The starting design is an antibody Fv set against a largely helical surface of an Rrf2 family transcriptional regulator from Candidatus Nealsonbacteria. All structures and outcomes here are computed, so changes in binding are predictions rather than measurements.

Target: MRISKKTQYGLRAMIHIAKNGKKSLKEIAKAENISVDFLEKILKDLQSNGLLVSKKGSSGGYSLARKPEKIYAGEIVETLEGIVPVECEGCQMARICSSKNIWDDVKDSLQETLYSKTLKDLIK

Starting design: VH: EVQLVESGGGVVQPGGSLRLSCAASGFKLRRYKMHWVRQAPGKGLEWVSVIIPVVGETYYADSVKGRFSISRDDSKNSLYLQMNSLRTEDTALYYCAKALSWLLDGVPGGRHAMDVWGQGTTVTVSS VL: QSVLTQPPSASGTPGQRVTISCSGSSSNIGNYNVNWYQQLPGTAPKLLIYSNNNRPSGVPDRFSGSKSGTSASLAISGLQSEDEADYYCAALDDGYNRVFGGGTKLTVL

This is the structural model for those sequences.
Amino acid sequence: MRISKKTQYGLRAMIHIAKNGKKSLKEIAKAENISVDFLEKILKDLQSNGLLVSKKGSSGGYSLARKPEKIYAGEIVETLEGIVPVECEGCQMARICSSKNIWDDVKDSLQETLYSKTLKDLIK
Amino acid sequence: EVQLVESGGGVVQPGGSLRLSCAASGFKLRRYKMHWVRQAPGKGLEWVSVIIPVVGETYYADSVKGRFSISRDDSKNSLYLQMNSLRTEDTALYYCAKALSWLLDGVPGGRHAMDVWGQGTTVTVSS
Amino acid sequence: QSVLTQPPSASGTPGQRVTISCSGSSSNIGNYNVNWYQQLPGTAPKLLIYSNNNRPSGVPDRFSGSKSGTSASLAISGLQSEDEADYYCAALDDGYNRVFGGGTKLTVL
């Protein structure tokens, strides 16, 4: 299983905002060495899914929608990852996919782990 | 195959209490965001509460905060709504609902949407 | 008053295209994704559209959703008598609440 660059950069951006408070797109991009264009897409996804709030204007920027101890790692990953990492590509075309039980167990274990960790746990 | 069945509704006086239940089959309740949503007679839908997967953090609509408590019993695969200090405006059909999961349902970007609903249980608060 | 504003009713004849609007603010639709629910008479709501414009499995492609600014729209093409129902938009808000529109009663003439 590989975590996308989008998810890695989004996690770094969330940790940065948790540590430093409200920050603009450009401030986060400079601090984390992420291109402004890519970060803008990431922050918009996080905001539209309820993990960030944004304010426009000269005092604007992004802040956490909730306290770090109430933002779960599962929420961040689900927002930023596209394809399910354990989806059997051929299972929809093969009605005899015998490995489905193993992948269902892996999904269950991932869900358990992702929702047992908070953004606060990631700040360390 | 996936199913939610609510129970525990009834008639109660203002200030009274009720406990609603929601039995789930075909999936593990613990693994999903689970909601209560209500609908007053002849009115629209109103969100009541959500419980977060696994650790069970809870959130409430302002109209019920401090009076209602959502909880989950993983061994019975059941969701509950404890309703205290009931008011006439709490009169409604109460639904439980399961949210979509990116990982478990394979549906990117859908995690706030409620894809499986029960039939509801009726609560009437009158004197 | 519902937080999201929908027309209380809409109507069309079989085969027509009908659009149901949903109006909100920057604290809900403007910042957050929109879902749509169909409620047939006497039944529980059914998820129709999630994340602005996606259909869950089993929902016909004649149902489509869109979002622009602080407003969202549900379009139903090829209207059928079975589409007679109440339709609700929904979104997250800045307070982590789920907010619904007041509902639109669609009549198929």
């Amino acid at each position: 299983m590989r975590i996308s660059k989008k998810t890695q950069y989004g996690l770094r951006a969330m940790i940065h905002i948790a540590k430093n408070g409200k920050k603009s797109l450009k401030e986060i991009a400079k601090a984390e060495n992420i291109s402004v264009d890519f970060l803008e897409k990431i922050l918009k996804d996080l905001q539209s899914n309820g993990l960030l709030v944004s304010k426009k204007g000269s005092s604007g920027g992004y802040s956490l929608a909730r306290k770090p101890e109430k933002i779960y790692a599962g929420e961040i990953v689900e927002t930023l990852e596209g394809i399910v990492p354990v989806e059997c590509e051929g299972c929809q075309m093969a009605r005899i996919c015998s490995s489905k039980n193993i992948w269902d167990d892996v999904k269950d274990s991932l869900q358990e782990t992702l929702y047992s960790k908070t953004l606060k746990d990631l700040i360390k | 195959e996936v199913q939610l069945v609510e129970s525990g509704g009834g008639v109660v006086q203002p200030g009274g209490s009720l406990r609603l239940s929601c039995a789930a089959s075909g999936f593990k309740l613990r693994r999903y965001k689970m909601h209560w949503v209500r609908q007053a007679p002849g009115k629209g839908l109103e969100w009541v509460s959500v419980i977060i997967p696994v650790v069970g953090e809870t959130y409430y609509a302002d109209s019920v905060k401090g009076r209602f408590s959502i909880s989950r019993d993983d061994s019975k695969n059941s969701l509950y709504l404890q309703m205290n200090s009931l008011r006439t405006e709490d009169t409604a059909l109460y639904y439980c609902a399961k949210a979509l999961s990116w990982l478990l349902d394979g549906v990117p970007g859908g995690r706030h949407a409620m894809d499986v609903w029960g039939q509801g249980t009726t609560v009437t608060v009158s004197s | 008053q519902s937080v999201l504003t929908q027309p209380p009713s809409a109507s069309g004849t079989p085969g027509q295209r009908v659009t149901i609007s949903c109006s909100g603010s920057s604290s809900n639709i403007g910042n957050y994704n929109v879902n749509w629910y169909q409620q047939l008479p006497g039944t529980a709501p059914k998820l129709l559209i999630y994340s602005n414009n996606n259909r869950p499995s089993g929902v016909p492609d004649r149902f489509s959703g869109s979002k622009s600014g602080t407003s969202a729209s549900l379009a139903i093409s090829g209207l059928q008598s079975e589409d007679e129902a109440d339709y609700y938009c929904a979104a997250l808000d800045d307070g982590y609440n789920r907010v619904f529109g007041g509902g639109t009663k669609l009549t198929v003439l």

Numbering runs sequentially along each chain. Heavy-chain CDR-H1 pairs with target Glu75, Asp108 and Glu112, while CDR-H2 rests on target Tyr72 and Tyr115. CDR-H3 reaches from target Asn49 across Glu78 to Lys107 and Gln111. The light chain meets target Gln47 to Gly50, Arg66 and Glu75.

## Step 1: Light-chain 94

Light-chain Asp94, in CDR-L3, has no steady target contact. What does Asp94 to Asn do?

The design ranks about the same. Asn only grazes target Val53, so the charge here probably matters little. The start remains the working design.

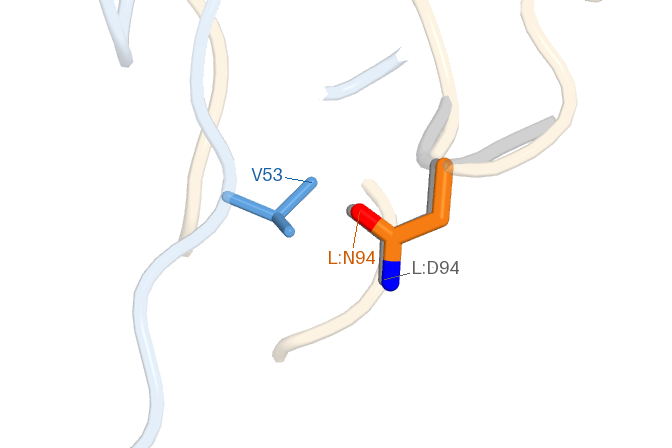
Light-chain Asp94 to Asn near target Val53, with the old side chain gray, the new one orange and target residues blue. In every panel, a dashed line is a polar contact in that particular model; the description keeps to bonds found in a majority of the models.

## Step 2: Heavy-chain 99

Heavy-chain Ala99, in CDR-H3, also lacks a lasting contact. Does Ala99 to Ser matter?

Predicted binding is essentially unchanged. The added hydroxyl finds no steady partner on the target, and Ala stays.

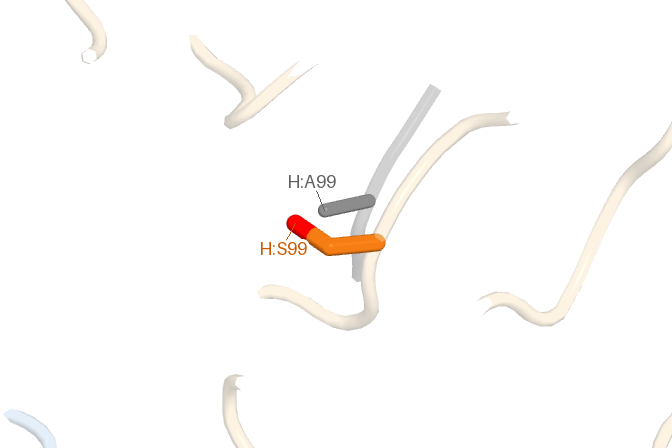
Heavy-chain Ala99 to Ser, with no target residue close enough to draw.

## Step 3: Both chains

Heavy-chain Val54 packs against target Glu112, Tyr115 and Ser116. Heavy-chain Arg111 lies along target Asn49, Glu78 and Thr79, hydrogen bonding to Asn49 and Thr79. What follows from Val54 to Phe and Arg111 to Asn, with light-chain Asp94 to Ile?

This is a poorer predicted binder and is set aside. Phe trades target Tyr115 and Ser116 for Gln111, the shorter Asn hardly reaches its neighbours, and Ile makes no steady contact. Either heavy-chain loss could be responsible.

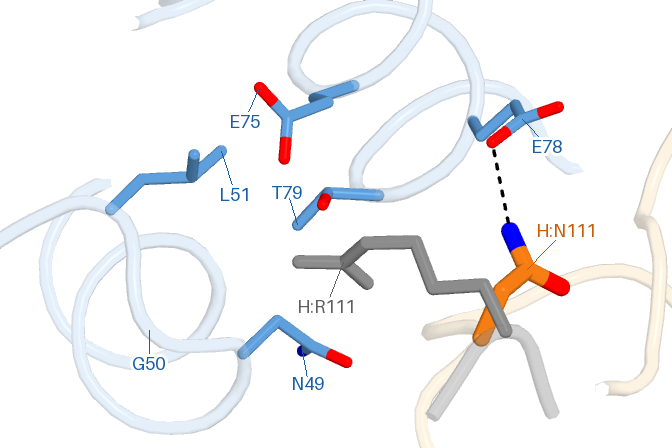
Heavy-chain Arg111 to Asn among target Asn49, Glu75, Glu78 and Thr79.

## Step 4: CDR-H1, CDR-H3 and CDR-L1

Heavy-chain Lys33 forms a salt bridge with target Glu75, heavy-chain Leu100 has no steady contact, and light-chain Asn33 hydrogen bonds backbone to backbone with target Ser48. How do Lys33 to Arg, Leu100 to Pro and Asn33 to Tyr fare?

Predicted binding is stronger, and this becomes the working design. Arg bridges target Glu75 and Glu78 and hydrogen bonds to Tyr115. The new Tyr keeps the backbone bond and covers target Ser48 and Asn49, while Pro stays off the target. Broader contact plausibly helps, though no replacement is isolated.

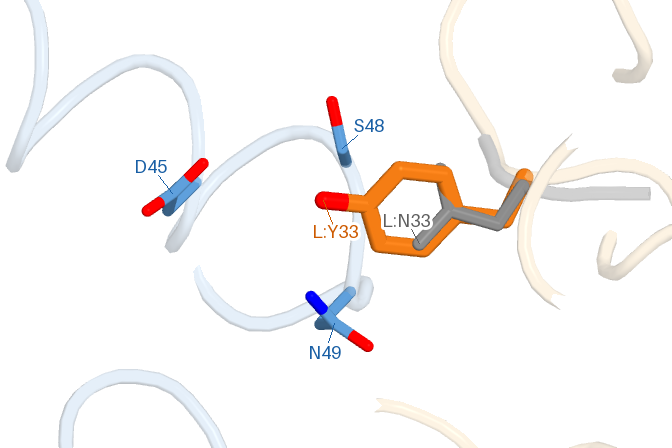
Light-chain Asn33 to Tyr beside target Asp45, Ser48 and Asn49.

## Step 5: CDR-H2 and CDR-L1

Heavy-chain Val55 rests on target Tyr72, heavy-chain Tyr59 skims target Arg66 and Lys70, and light-chain Asn31 hydrogen bonds to target Gln47. What about Val55 to Tyr, Tyr59 to His and Asn31 to Ser?

The variant ranks worse and is dropped. Tyr still meets target Tyr72, Ser bonds to target Gln47 through backbone, and His loses touch. These modest shifts reveal no clear cause.

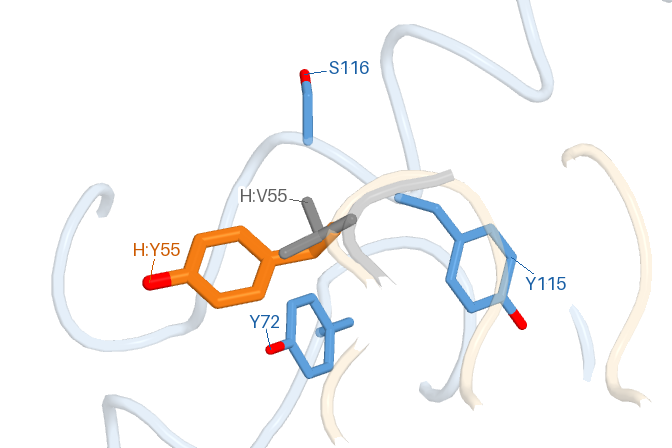
Heavy-chain Val55 to Tyr near target Tyr72, Tyr115 and Ser116.

## Step 6: Light-chain tyrosines

Light-chain Tyr32 lies against target Gly50, Tyr33 against target Ser48 and Asn49, and Tyr96 against target Arg66. What happens with Tyr32 to Ile, Tyr33 to Phe and Tyr96 to Pro?

It is predicted to bind more weakly, so the tyrosines stay. Ile and Pro only brush the target, Phe lacks the backbone bond to target Ser48, and heavy-chain Arg111 loses target Asn49. This whole edge seems to loosen.

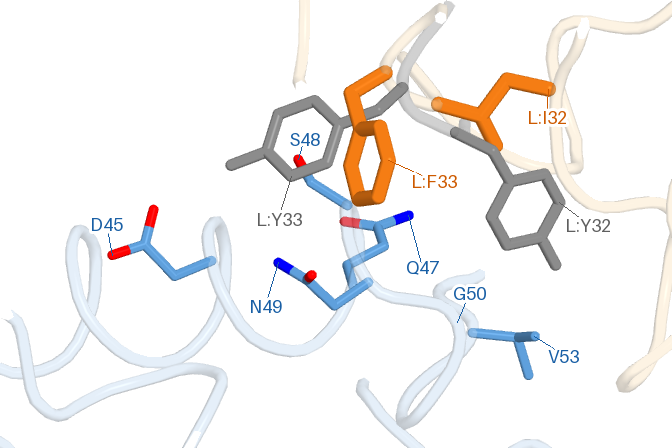
Light-chain Tyr33 to Phe and Tyr32 to Ile along target Gln47 to Gly50.

## Step 7: The interface rim

Heavy-chain Tyr59 skims target Arg66 and Lys70, heavy-chain Gly106 grazes target Val84, and light-chain Asn31 bonds to target Gln47. What comes of Tyr59 to Phe, Gly106 to Ser and Asn31 to Arg?

The result ranks far worse and is discarded. Phe loses contact, Ser brushes target Ile83 and Val84, and Arg exchanges the hydrogen bond for packing on target Val53. The contacts do not explain so large a fall.

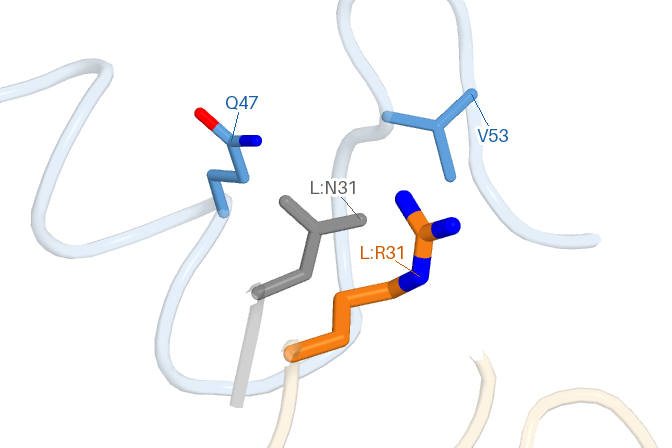
Light-chain Asn31 to Arg near target Gln47 and Val53.

## Step 8: Light-chain 92

Light-chain Leu92 sits at the fringe of target Asn49 and Gly50. Does Leu92 to Ile register?

The ranking hardly moves. Ile makes the same faint contacts, suggesting that branching matters little here. Leu is retained.

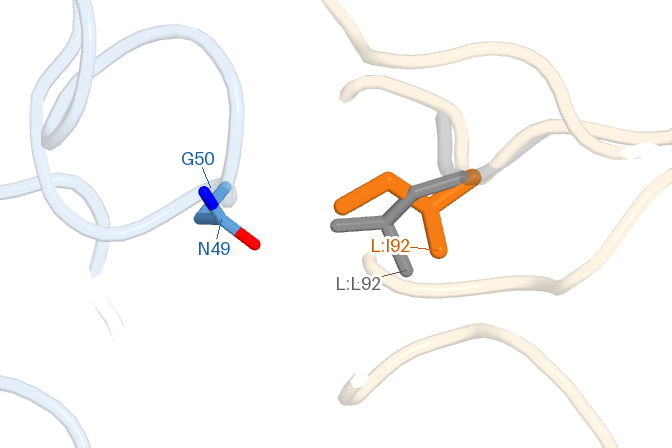
Light-chain Leu92 to Ile near target Asn49 and Gly50.

## Step 9: CDR-H1 and CDR-H2

Heavy-chain Arg31 pairs with target Asp108 and Glu112, heavy-chain Arg33 with target Glu75 and Glu78, and heavy-chain Val55 touches target Tyr72. What if both arginines go to His, and Val55 to Pro?

Predicted binding holds level, and the working design stands. The salt bridges vanish, but His31 hydrogen bonds to target Glu112, and His33 and Pro55 pack against target Tyr115. These contacts may compensate.

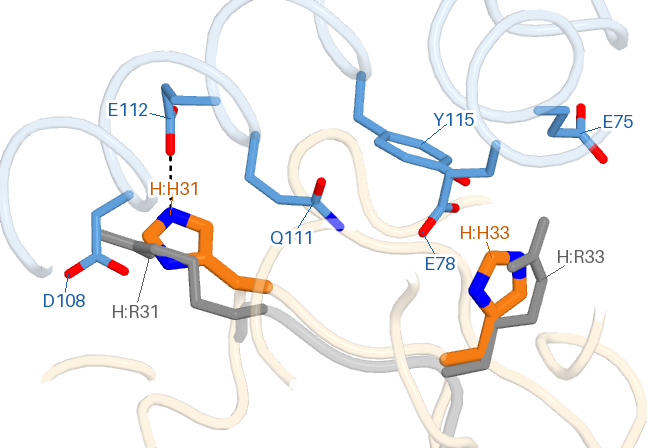
Heavy-chain Arg31 to His and Arg33 to His facing target Glu75, Glu78, Asp108, Glu112 and Tyr115.

## Step 10: Heavy-chain 53

Heavy-chain Pro53 leans on target Tyr115. What is the effect of Pro53 to Ser?

It ranks much as before and is not kept. Ser makes only glancing contact, but heavy-chain Val55 now reaches target Tyr115, perhaps making up the difference.

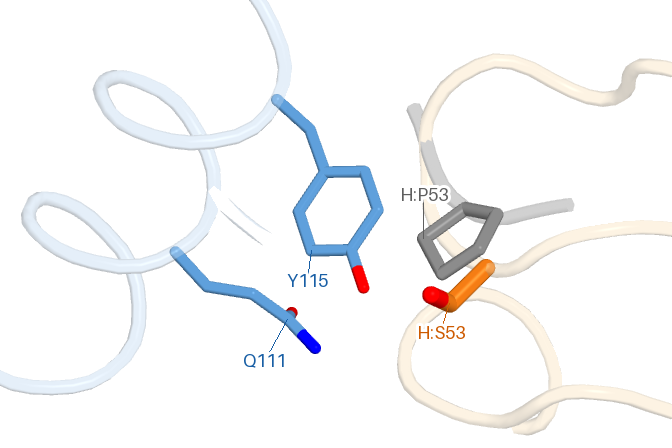
Heavy-chain Pro53 to Ser near target Gln111 and Tyr115.

## Step 11: Across the interface

Heavy-chain Arg30 pairs with target Glu112, heavy-chain Leu103 packs against target Lys107, Leu110 and Gln111, and light-chain Tyr33 covers target Ser48 and Asn49. How do Arg30 to Asn, Leu103 to Arg and Tyr33 to Thr compare?

Predicted binding is about the same, and none is adopted. Asn loses contact, and Thr holds only target Ser48. Arg103 instead meets target Gly82 and Ile83 and forms a salt bridge with Glu87, possibly offsetting the losses.

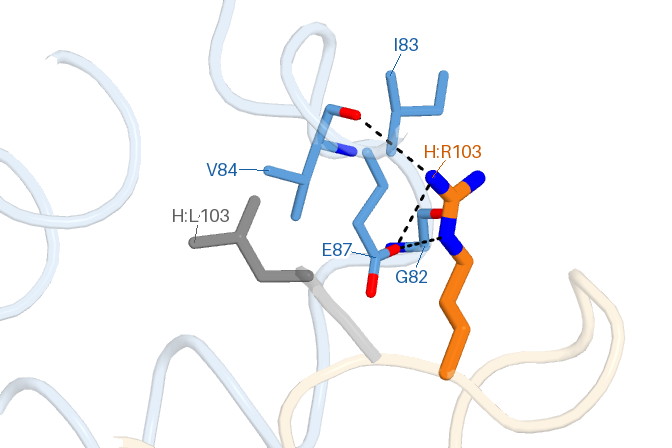
Heavy-chain Leu103 to Arg near target Gly82, Ile83 and Glu87, with the old binder laid onto the new pose.

## Step 12: CDR-H3 and CDR-L3

Heavy-chain Arg111 hydrogen bonds to target Asn49 and Thr79, while light-chain Asn97 and Arg98 have no steady contacts. What do Arg111 to Ile, Asn97 to Arg and Arg98 to Val bring?

This is a better predicted binder and the new working design. Ile packs against target Asn49, Glu75 and Glu78, and the backbones of heavy-chain Trp102 and Gly109 gain bonds to target Glu78 and Asn49, respectively. A compact nonpolar side chain may let the loop settle. The light-chain replacements stay off the target but could contribute indirectly.

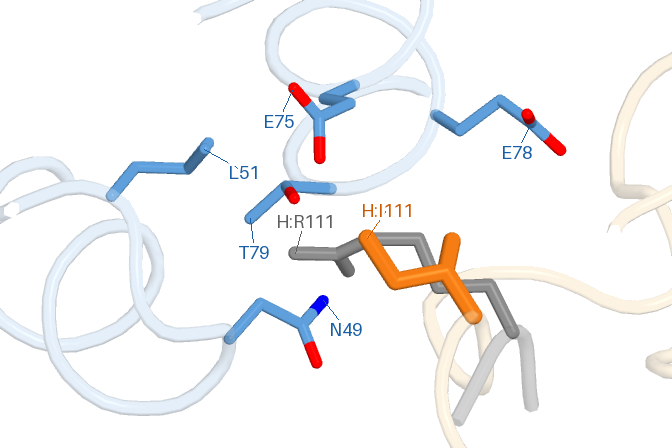
Heavy-chain Arg111 to Ile among target Asn49, Leu51, Glu75, Glu78 and Thr79.

## Step 13: A glycine and two tyrosines

Heavy-chain Gly109 bonds through its backbone to target Asn49 and Glu78. Light-chain Tyr33 and Tyr96 now hydrogen bond to target Asp45 and Glu75, respectively. What results from Gly109 to Phe, Tyr33 to Asn and Tyr96 to Phe?

Predicted binding is weaker, so the working design remains. All those bonds disappear, though Asn33 still holds target Ser48 and Phe96 still meets target Arg66. Any of the losses could matter.

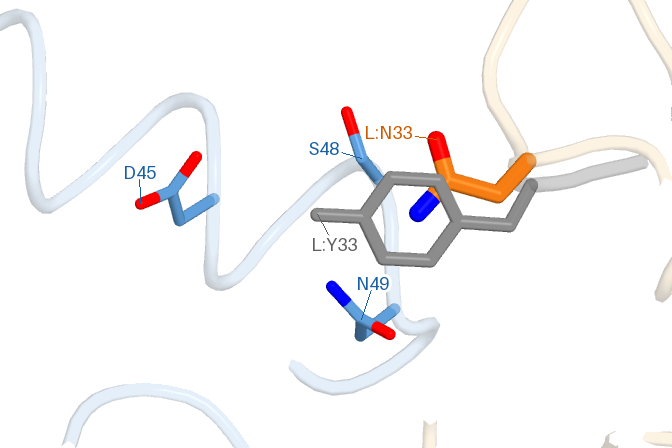
Light-chain Tyr33 to Asn beside target Asp45, Ser48 and Asn49.

## Step 14: Heavy-chain 104

Heavy-chain Leu104 packs against target Lys107 and Gln111. How does Leu104 to Asp fare?

The design is predicted to bind more tightly, and Asp is carried forward. It forms a salt bridge with target Lys107, while heavy-chain Arg31 shifts its pairing from target Glu112 to Asp108. Complementing the lysine's charge probably suits this spot better than nonpolar packing.

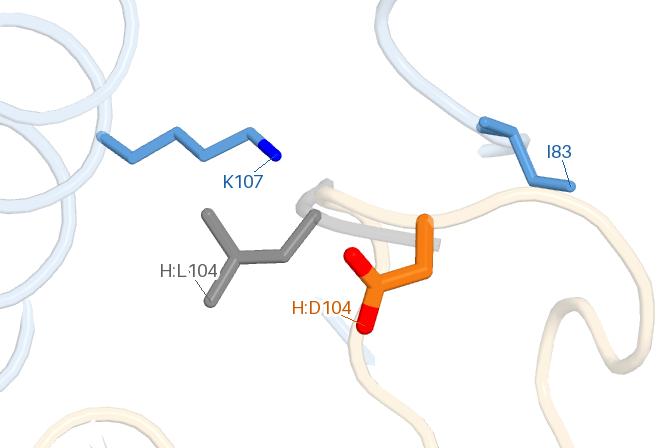
Heavy-chain Leu104 to Asp near target Ile83 and Lys107, with the old binder laid onto the new pose.

## Step 15: CDR-H2 and CDR-H3

In the heavy chain, Val55 touches target Tyr72, Gly109 bonds to target Asn49, and Ile111 packs against target Asn49 and Glu78. What about Val55 to Thr, Gly109 to His and Ile111 to Val?

This combination ranks worse and is left behind. Thr and Val keep the same partners, whereas His swaps target Asn49 for the backbone of Thr79. That makes the glycine replacement a suspect, though not an isolated one.

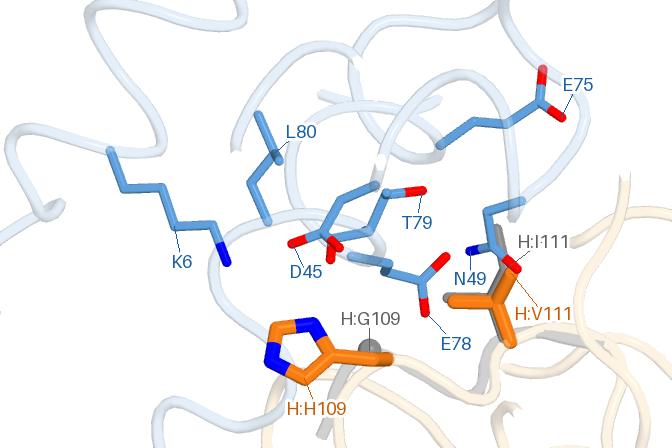
Heavy-chain Gly109 to His and Ile111 to Val near target Asn49, Glu78 and Thr79.

## Step 16: Heavy-chain 109

Heavy-chain Gly109 still holds target Asn49 through its backbone. What does Gly109 to Ala do alone?

It gives a poorer predicted binder, so Gly stays. Ala loses the bond, and heavy-chain Trp102 loses target Ile3 and its backbone bond to Val84. The loop probably needs glycine's small size or backbone freedom, consistent with the Phe and His variants.

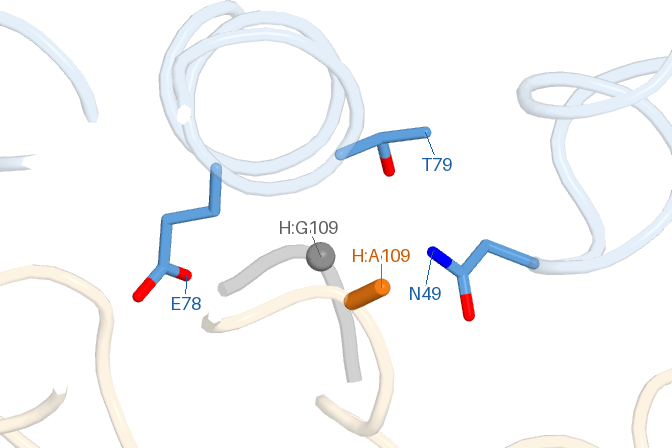
Heavy-chain Gly109 to Ala near target Asn49, Glu78 and Thr79.

## What the target wants

The best design comes from step 14 and ranks far better than the start, with a confidently predicted interface. It carries heavy-chain Arg33, Pro100, Asp104 and Ile111, and light-chain Tyr33, Arg97 and Val98.

Final design: VH: EVQLVESGGGVVQPGGSLRLSCAASGFKLRRYRMHWVRQAPGKGLEWVSVIIPVVGETYYADSVKGRFSISRDDSKNSLYLQMNSLRTEDTALYYCAKAPSWLDDGVPGGIHAMDVWGQGTTVTVSS VL: QSVLTQPPSASGTPGQRVTISCSGSSSNIGNYYVNWYQQLPGTAPKLLIYSNNNRPSGVPDRFSGSKSGTSASLAISGLQSEDEADYYCAALDDGYRVVFGGGTKLTVL

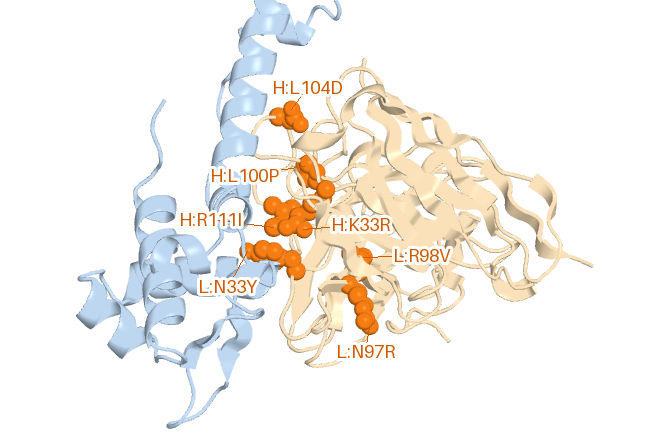
The final complex, target pale blue and binder pale orange, with side chains that differ from the start as orange spheres.

The predictions favor a close-fitting CDR-H3, with an acid at heavy-chain 104 facing target Lys107 and glycine at heavy-chain 109 beside target Asn49. Single replacements support both. Heavy-chain Trp102, never varied, spreads its ring across target Val77, Val84, Leu110 and Leu114.

On combined evidence, they also favor nonpolar Ile at heavy-chain 111 against target Asn49 and Glu78, and light-chain Tyr33 and Tyr96 bonding to target Asp45 and Glu75. Nonpolar CDR-H2 residues cover target Tyr72 and Tyr115. CDR-H1 arginines meet the target's acids, although individual salt bridges appear replaceable.

The predictions argue against any side chain at heavy-chain 109 and against stripping the light-chain tyrosines together. Less certainly, they disfavor changing light-chain Asn31 and heavy-chain Tyr59 as a pair.